# Fitting a nanobody to a DUF6265 surface

How do you cover a surface where greasy side chains sit right beside charged ones? Burying an aromatic ring usually pays, but burying a charge is costly unless a partner replaces the lost water. That is the problem posed by this site, a set of strands and loops on a DUF6265 domain-containing protein from Hyphomonadaceae.

Target sequence: MKNYILSLTLLCGIAPSASATPPLNPYLTWMSGCWTSESSDYREVWSTDEGSYLFGYALSYDANGAVVFFEQMRIDLFPNDTLIQTFNAYPKGIGPSSFVRTEWDQALITFENAEHDYPQRIKYFATGNGLGAEISLIDGSQARRFEFVRCASN

Starting nanobody: QVQLQESGGGLVQPGGSLRLSCAASGLTVSDYDMGWFRQAPGKEREFVAMIFGSSDITDYADSVKGRFTISRDNGKNTVYLQMDSLKPEDTAVYYCAAAKYIFRFVTHAVAYDSWGQGTQVTVSS

Modelled complex:
Amino acid sequence: MKNYILSLTLLCGIAPSASATPPLNPYLTWMSGCWTSESSDYREVWSTDEGSYLFGYALSYDANGAVVFFEQMRIDLFPNDTLIQTFNAYPKGIGPSSFVRTEWDQALITFENAEHDYPQRIKYFATGNGLGAEISLIDGSQARRFEFVRCASN
Amino acid sequence: QVQLQESGGGLVQPGGSLRLSCAASGLTVSDYDMGWFRQAPGKEREFVAMIFGSSDITDYADSVKGRFTISRDNGKNTVYLQMDSLKPEDTAVYYCAAAKYIFRFVTHAVAYDSWGQGTQVTVSS
Repeated sequence: MKNYILSLTLLCGIAPSASATPPLNPYLTWMSGCWTSESSDYREVWSTDEGSYLFGYALSYDANGAVVFFEQMRIDLFPNDTLIQTFNAYPKGIGPSSFVRTEWDQALITFENAEHDYPQRIKYFATGNGLGAEISLIDGSQARRFEFVRCASN
Repeated sequence: QVQLQESGGGLVQPGGSLRLSCAASGLTVSDYDMGWFRQAPGKEREFVAMIFGSSDITDYADSVKGRFTISRDNGKNTVYLQMDSLKPEDTAVYYCAAAKYIFRFVTHAVAYDSWGQGTQVTVSS
């Protein structure tokens, strides 16, 4: 075992283990608040939470500003001392669906349900002053990316 | 006011092809999420295909993948559904639908706020 083994160990090393899973902020504080699409056709609101749950709702608008679709949501962060995080969706006129967290770091969280038709993967991530999302099939194909900005103060 | 007008339906034998058209007025098809749904008698409307606004990203129901292709022609403000290798189970009324912004529910009819009147597709020998 020579000097290259030491370098190889450094390349594969302990620092990547520190980045493997643990979020620096386990309460999704970068996700909280009011978010809108640039065209104001869509609004998504998440509670501020320092506990076990994030509650949210989403509204879709037609061209006249009337609400034509809504969804209620709940993210379970630490429910009942389990370490399983879920995204739970309760959309207008559709039965509820649940997605299990498969990825979580400081500025990103991913939820998956392989049995859902589409999407099977829901990803949220911070984008500087904004919130990003991506939906896709479970293998990442058919991905659509969304960009949200903070709601204006009314 | 938004209007969606489907055309191109008809009677076809198994293994045949049809192309459905959805001509839009009152909206620009490149700015809207556009979808095709179908409804057989006694069943709920089911998702067939969709194309996202401002992109060419598409999604298809598993039952039609590889056989159906959604596309749009911005110059004609029209969305198409090319249906190949048709089967008797594809028999339904086909509806064009539109919404300005759908995030997680692009495959669900309730998320679409504008609808055409439908065109009948019948696949039988």

The structures here are computed, so every effect on binding is a prediction rather than a measurement. Numbering runs sequentially along each chain, without an antibody scheme.

The nanobody makes most of its contacts through CDR3, with help from CDR1 and CDR2. Each step edits the running best and is compared with it.

## Step 1: F52I and Y101R

F52I in CDR2 with Y101R in CDR3 is predicted to be strongly deleterious. Beforehand, F52 rests against target R144, and Y101 lies among target S37, D41, Y42, F146 and F148. The edited nanobody cannot be placed reliably, perhaps because arginine suits that aromatic patch poorly. The starting design stays.

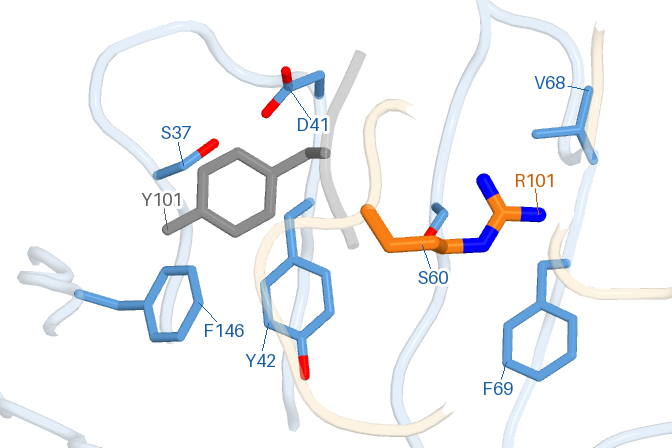
Y101R, with the old side chain gray, the new one orange, and target residues including Y42 and F146 blue. Each close-up shows one of several predicted models, with close polar atoms joined by dashes; the text follows the consensus of the predictions, so the two can differ.

## Step 2: D33N and Y101G

The calculation heavily disfavors D33N with Y101G and finds no trustworthy binding arrangement. Asparagine removes the CDR1 charge that pairs with target R144, while glycine removes the whole ring at 101. Either loss could be responsible, and neither edit is kept.

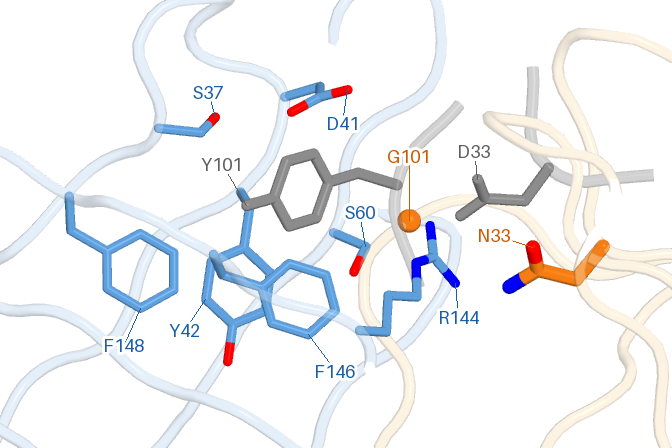
Y101G and D33N, with target Y42, R144, F146 and F148.

## Step 3: F105Y

With F105Y in CDR3, the modelled interaction gets stronger. The ring still meets target F69, E71, P91 and I94, and now hydrogen-bonds to E71. Other contacts shift too, but the likely benefit is a hydroxyl partner for an acid beside a hydrophobic patch. This becomes the running best.

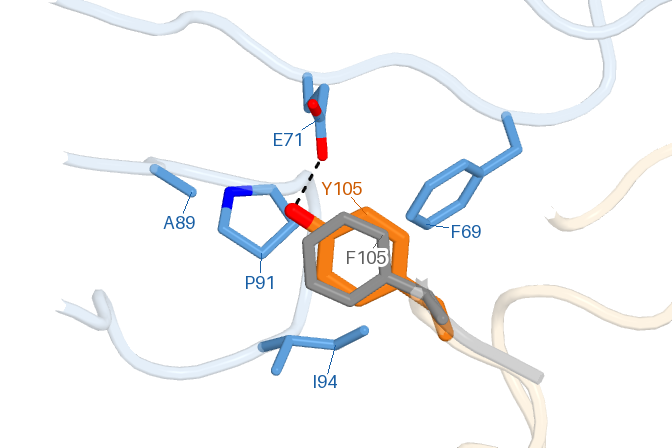
F105Y among target F69, E71, P91 and I94.

## Step 4: Y105F and A109S

Y105F and A109S, both in CDR3, leave the nanobody much less likely to bind, by the model. Returning to phenylalanine removes the hydrogen bond to target E71, which probably explains part of the drop. Position 109 has no lasting target contact with either side chain, so any cost there is unexplained. Both edits are dropped.

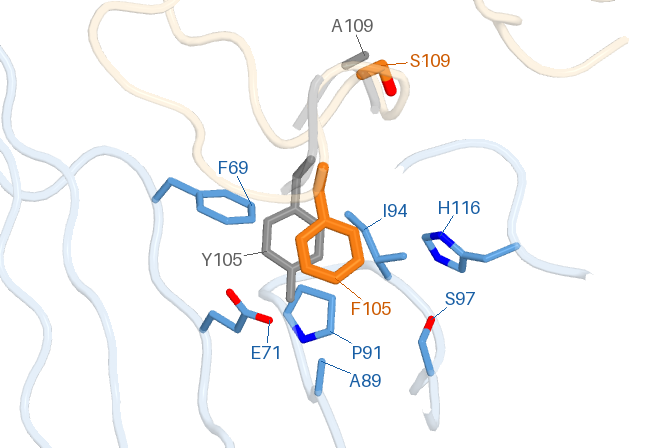
Y105F and A109S, with target F69, E71, A89 and I94.

## Step 5: Y101F and T107R

The CDR3 pair Y101F and T107R is predicted to be highly beneficial. F101 keeps the tyrosine's packing partners, though a backbone hydrogen bond to target S60 goes. Where T107 only grazes target D117, R107 lies against both D117 and Y118. A long cation plausibly suits an acid next to an aromatic ring, but the two edits' effects cannot be separated. Both carry forward.

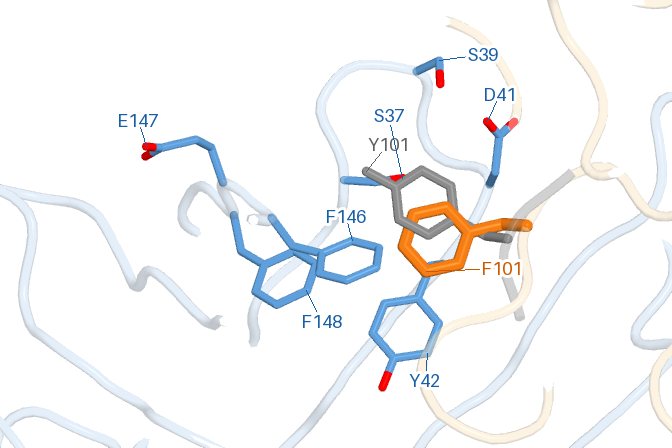
Y101F beside target D41, Y42, F146 and F148.

## Step 6: Y32K and R107P

Combining Y32K in CDR1 with R107P makes the modelled interaction much weaker, and no reliable complex emerges. Y32 has only a glancing contact with target A63, so suspicion falls more on proline, which removes the arginine and restricts the CDR3 backbone. The running best stands.

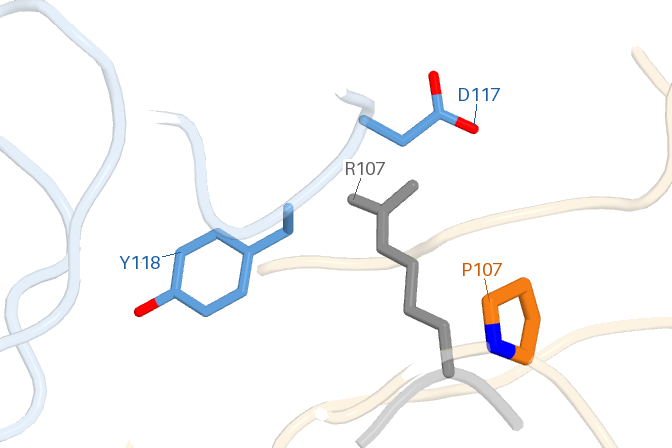
R107P next to target D117 and Y118.

## Step 7: F101A and V106F

F101A with V106F is strongly disfavored by the calculation. A101 makes a backbone hydrogen bond to target S60 but gives up the ring's packing, including that against Y42, F146 and F148. Further along CDR3, F106 meets target Y118 just as valine does. The missing ring at 101 is the likelier cause, and the pair is discarded.

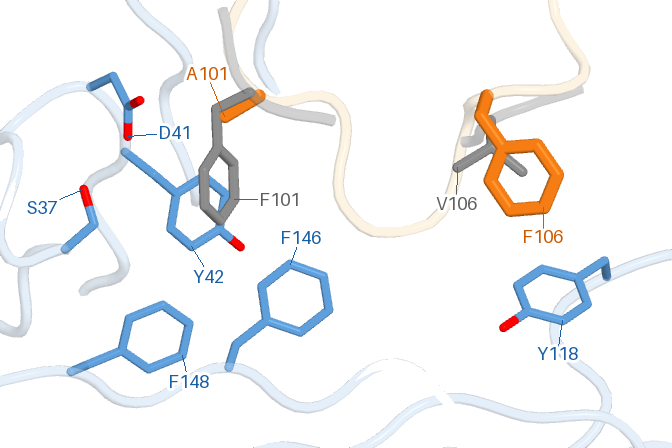
F101A and V106F, with target Y42, Y118, F146 and F148.

## Step 8: R107Y

On its own, R107Y is predicted to be deleterious. Tyrosine still reaches target D117 and Y118, but offers the aspartate no positive charge. Although contacts elsewhere also rearrange, this suggests that charge matters here as well as size. R107 stays.

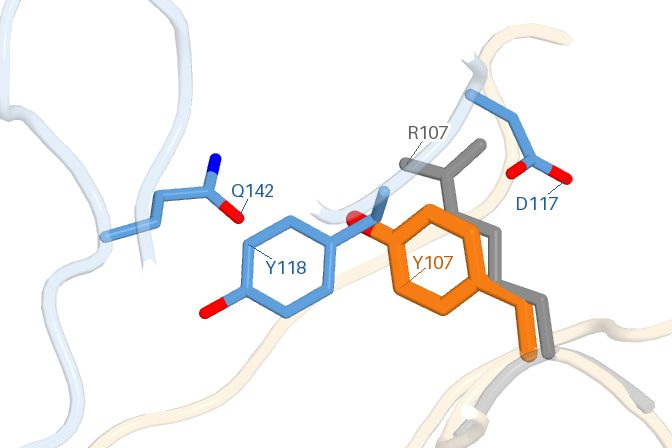
R107Y near target D117, Y118 and Q142.

## Step 9: I57T and F103N

By the model, binding is far less likely with I57T in CDR2 and F103N in CDR3. F103 nestles among target Y42, A133, I135 and F146, whereas asparagine merely brushes I135 and R144, probably leaving a hydrophobic space unfilled. Residue 57 meanwhile switches from target R144 to Q142. Neither edit is kept.

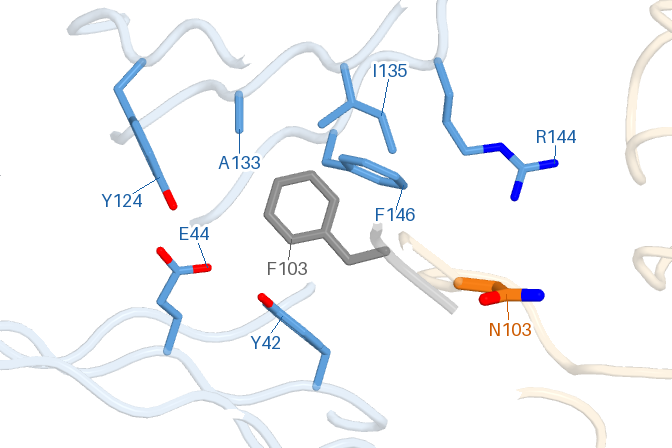
F103N with target Y42, I135, R144 and F146.

## Step 10: F103N and D113E

The modelled interaction gets weaker when F103N comes with D113E in CDR3. This time N103 hydrogen-bonds to target Y42 and E71, but again loses most of the ring's packing. E113 leaves target V68 and lies against D62, another acid. The new hydrogen bonds apparently fail to cover these costs, and the running best holds.

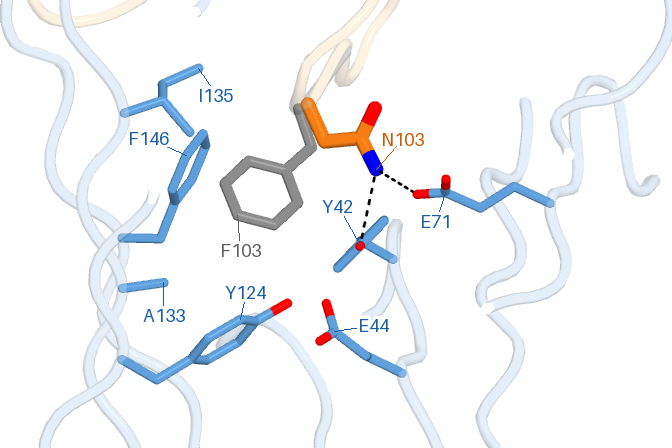
F103N with target Y42, E71, A133 and I135.

## Step 11: I57L and R104S

The calculation disfavors I57L with R104S. In CDR3, R104 forms a salt bridge with target E71, hydrogen-bonds to Y124, and lies along F87, P119 and I122. Serine keeps only P119, presumably being too short for the rest. L57 also trades target R144 for a faint touch on A143. Both edits are dropped.

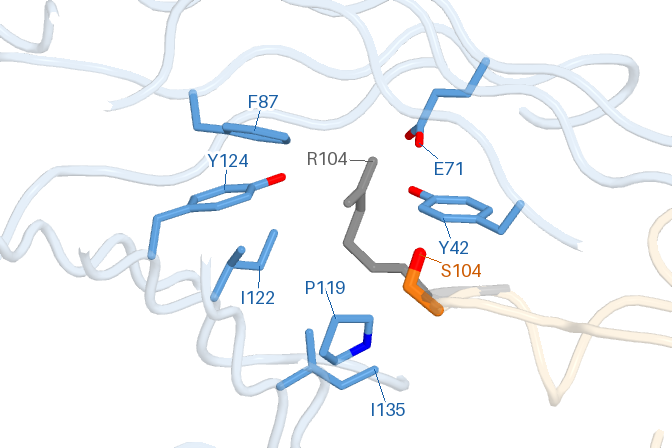
R104S among target E71, F87, P119 and Y124.

## Step 12: F52Y and A111G

Together, F52Y and A111G are predicted to be deleterious. Y52 rests on target R144 as phenylalanine does, with no new partner for its hydroxyl. In CDR3, glycine loses the alanine's contact with target F69 and may loosen the loop. The running best is unchanged.

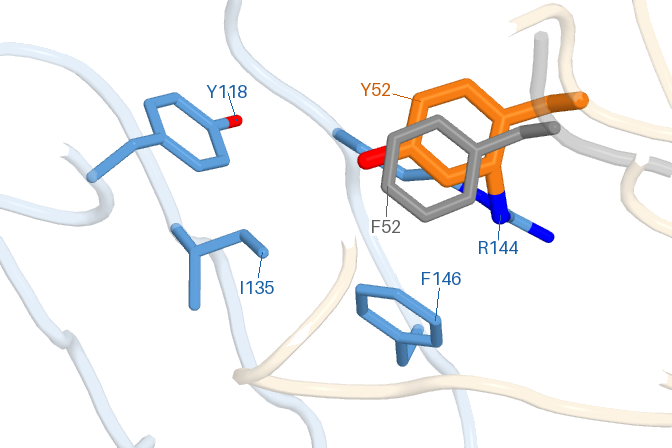
F52Y near target Y118, R144 and F146.

## Step 13: D59H and K100Y

D59H in CDR2 and K100Y in CDR3 weaken the modelled interaction. H59 preserves the contact with target Y118 and the hydrogen bond to Q142. Y100 touches target D41, D62 and A63 but cannot make the lysine's salt bridge to D41, a plausible cost beside these acids. Neither carries forward.

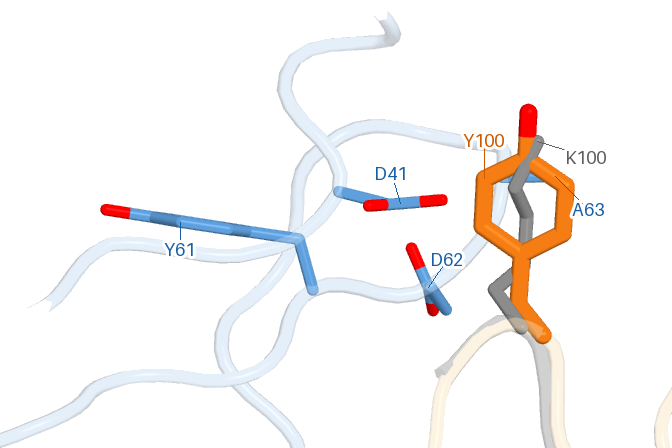
K100Y beside target D41, D62 and A63.

## Step 14: F52E and K100R

F52E with K100R is favored by the calculation. E52 stays against target R144 and adds a salt bridge to it. R100 keeps the bridge to target D41 and extends to A63. R144 also gains a salt bridge from binder D33 and hydrogen bonds from the backbone of binder I102 and F103. Fuller pairing of R144 may explain the gain, though neither edit is tested alone. This becomes the running best.

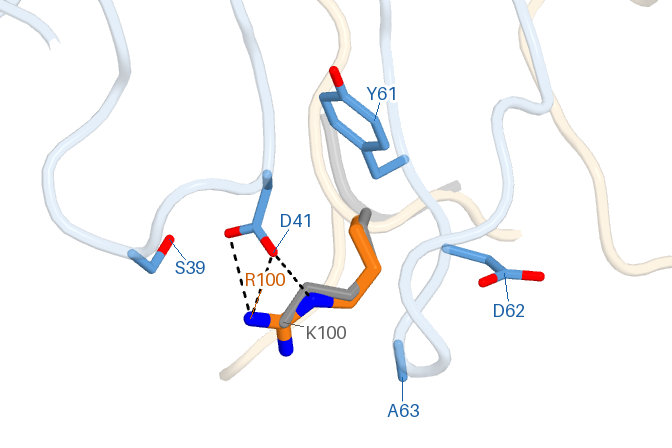
K100R beside target D41, Y61, D62 and A63.

## Step 15: D59H and H108M

D59H with H108M is predicted to be roughly neutral. D59 only skims target Y118 and Q142, while H59 settles against Q142 and R144. In CDR3, methionine meets target I94 just as histidine does. Both positions seem to allow some variation, and the running best stays.

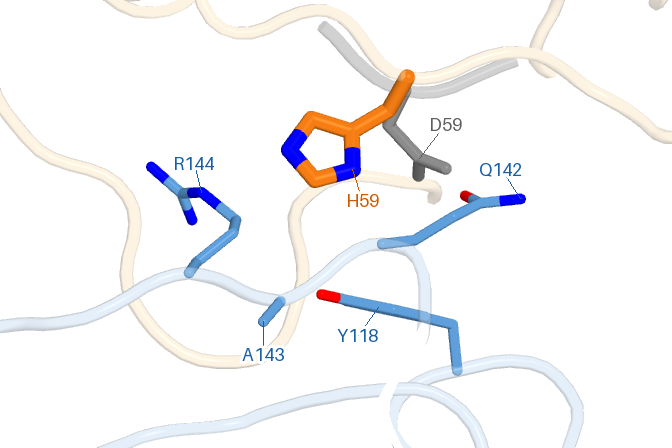
D59H near target Y118, Q142 and R144.

## The design with F52E, K100R, Y101F, F105Y and T107R

The overall best comes from step 14 and includes the edits from steps 3 and 5. By the model, it is far more likely to bind than the starting nanobody, and its interface is confidently predicted.

Final sequence: QVQLQESGGGLVQPGGSLRLSCAASGLTVSDYDMGWFRQAPGKEREFVAMIEGSSDITDYADSVKGRFTISRDNGKNTVYLQMDSLKPEDTAVYYCAAARFIFRYVRHAVAYDSWGQGTQVTVSS

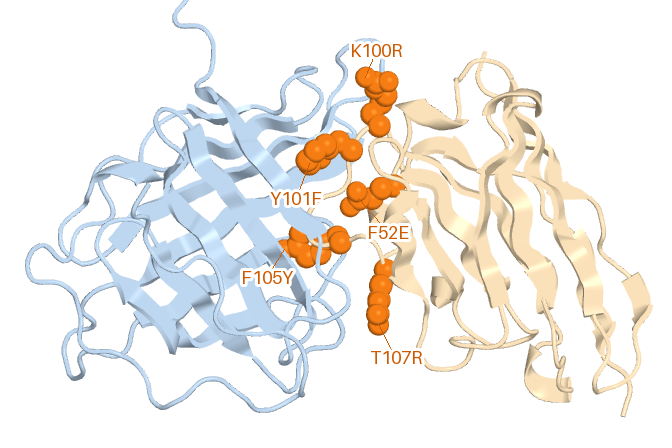
The final complex, with the target pale blue, the binder pale orange, and side chains that differ from the start as orange spheres.

## What this target wants

The predictions favor an aromatic core in CDR3. Binder F101 and F103 cover the patch around target Y42, F146 and F148, while binder Y105 combines ring packing with a hydrogen bond to target E71.

Around those rings, they favor complementary charges. Binder arginines at 100, 104 and 107 pair with target D41, E71 and D117 respectively, and binder D33 and E52 both engage target R144. Binder positions 59 and 108 look more forgiving.

Most edits come in pairs, so individual blame is tentative. Still, the predictions argue against removing the rings at 101 or 103, dropping the hydroxyl at 105, or giving up the positive charge at 100, 104 or 107.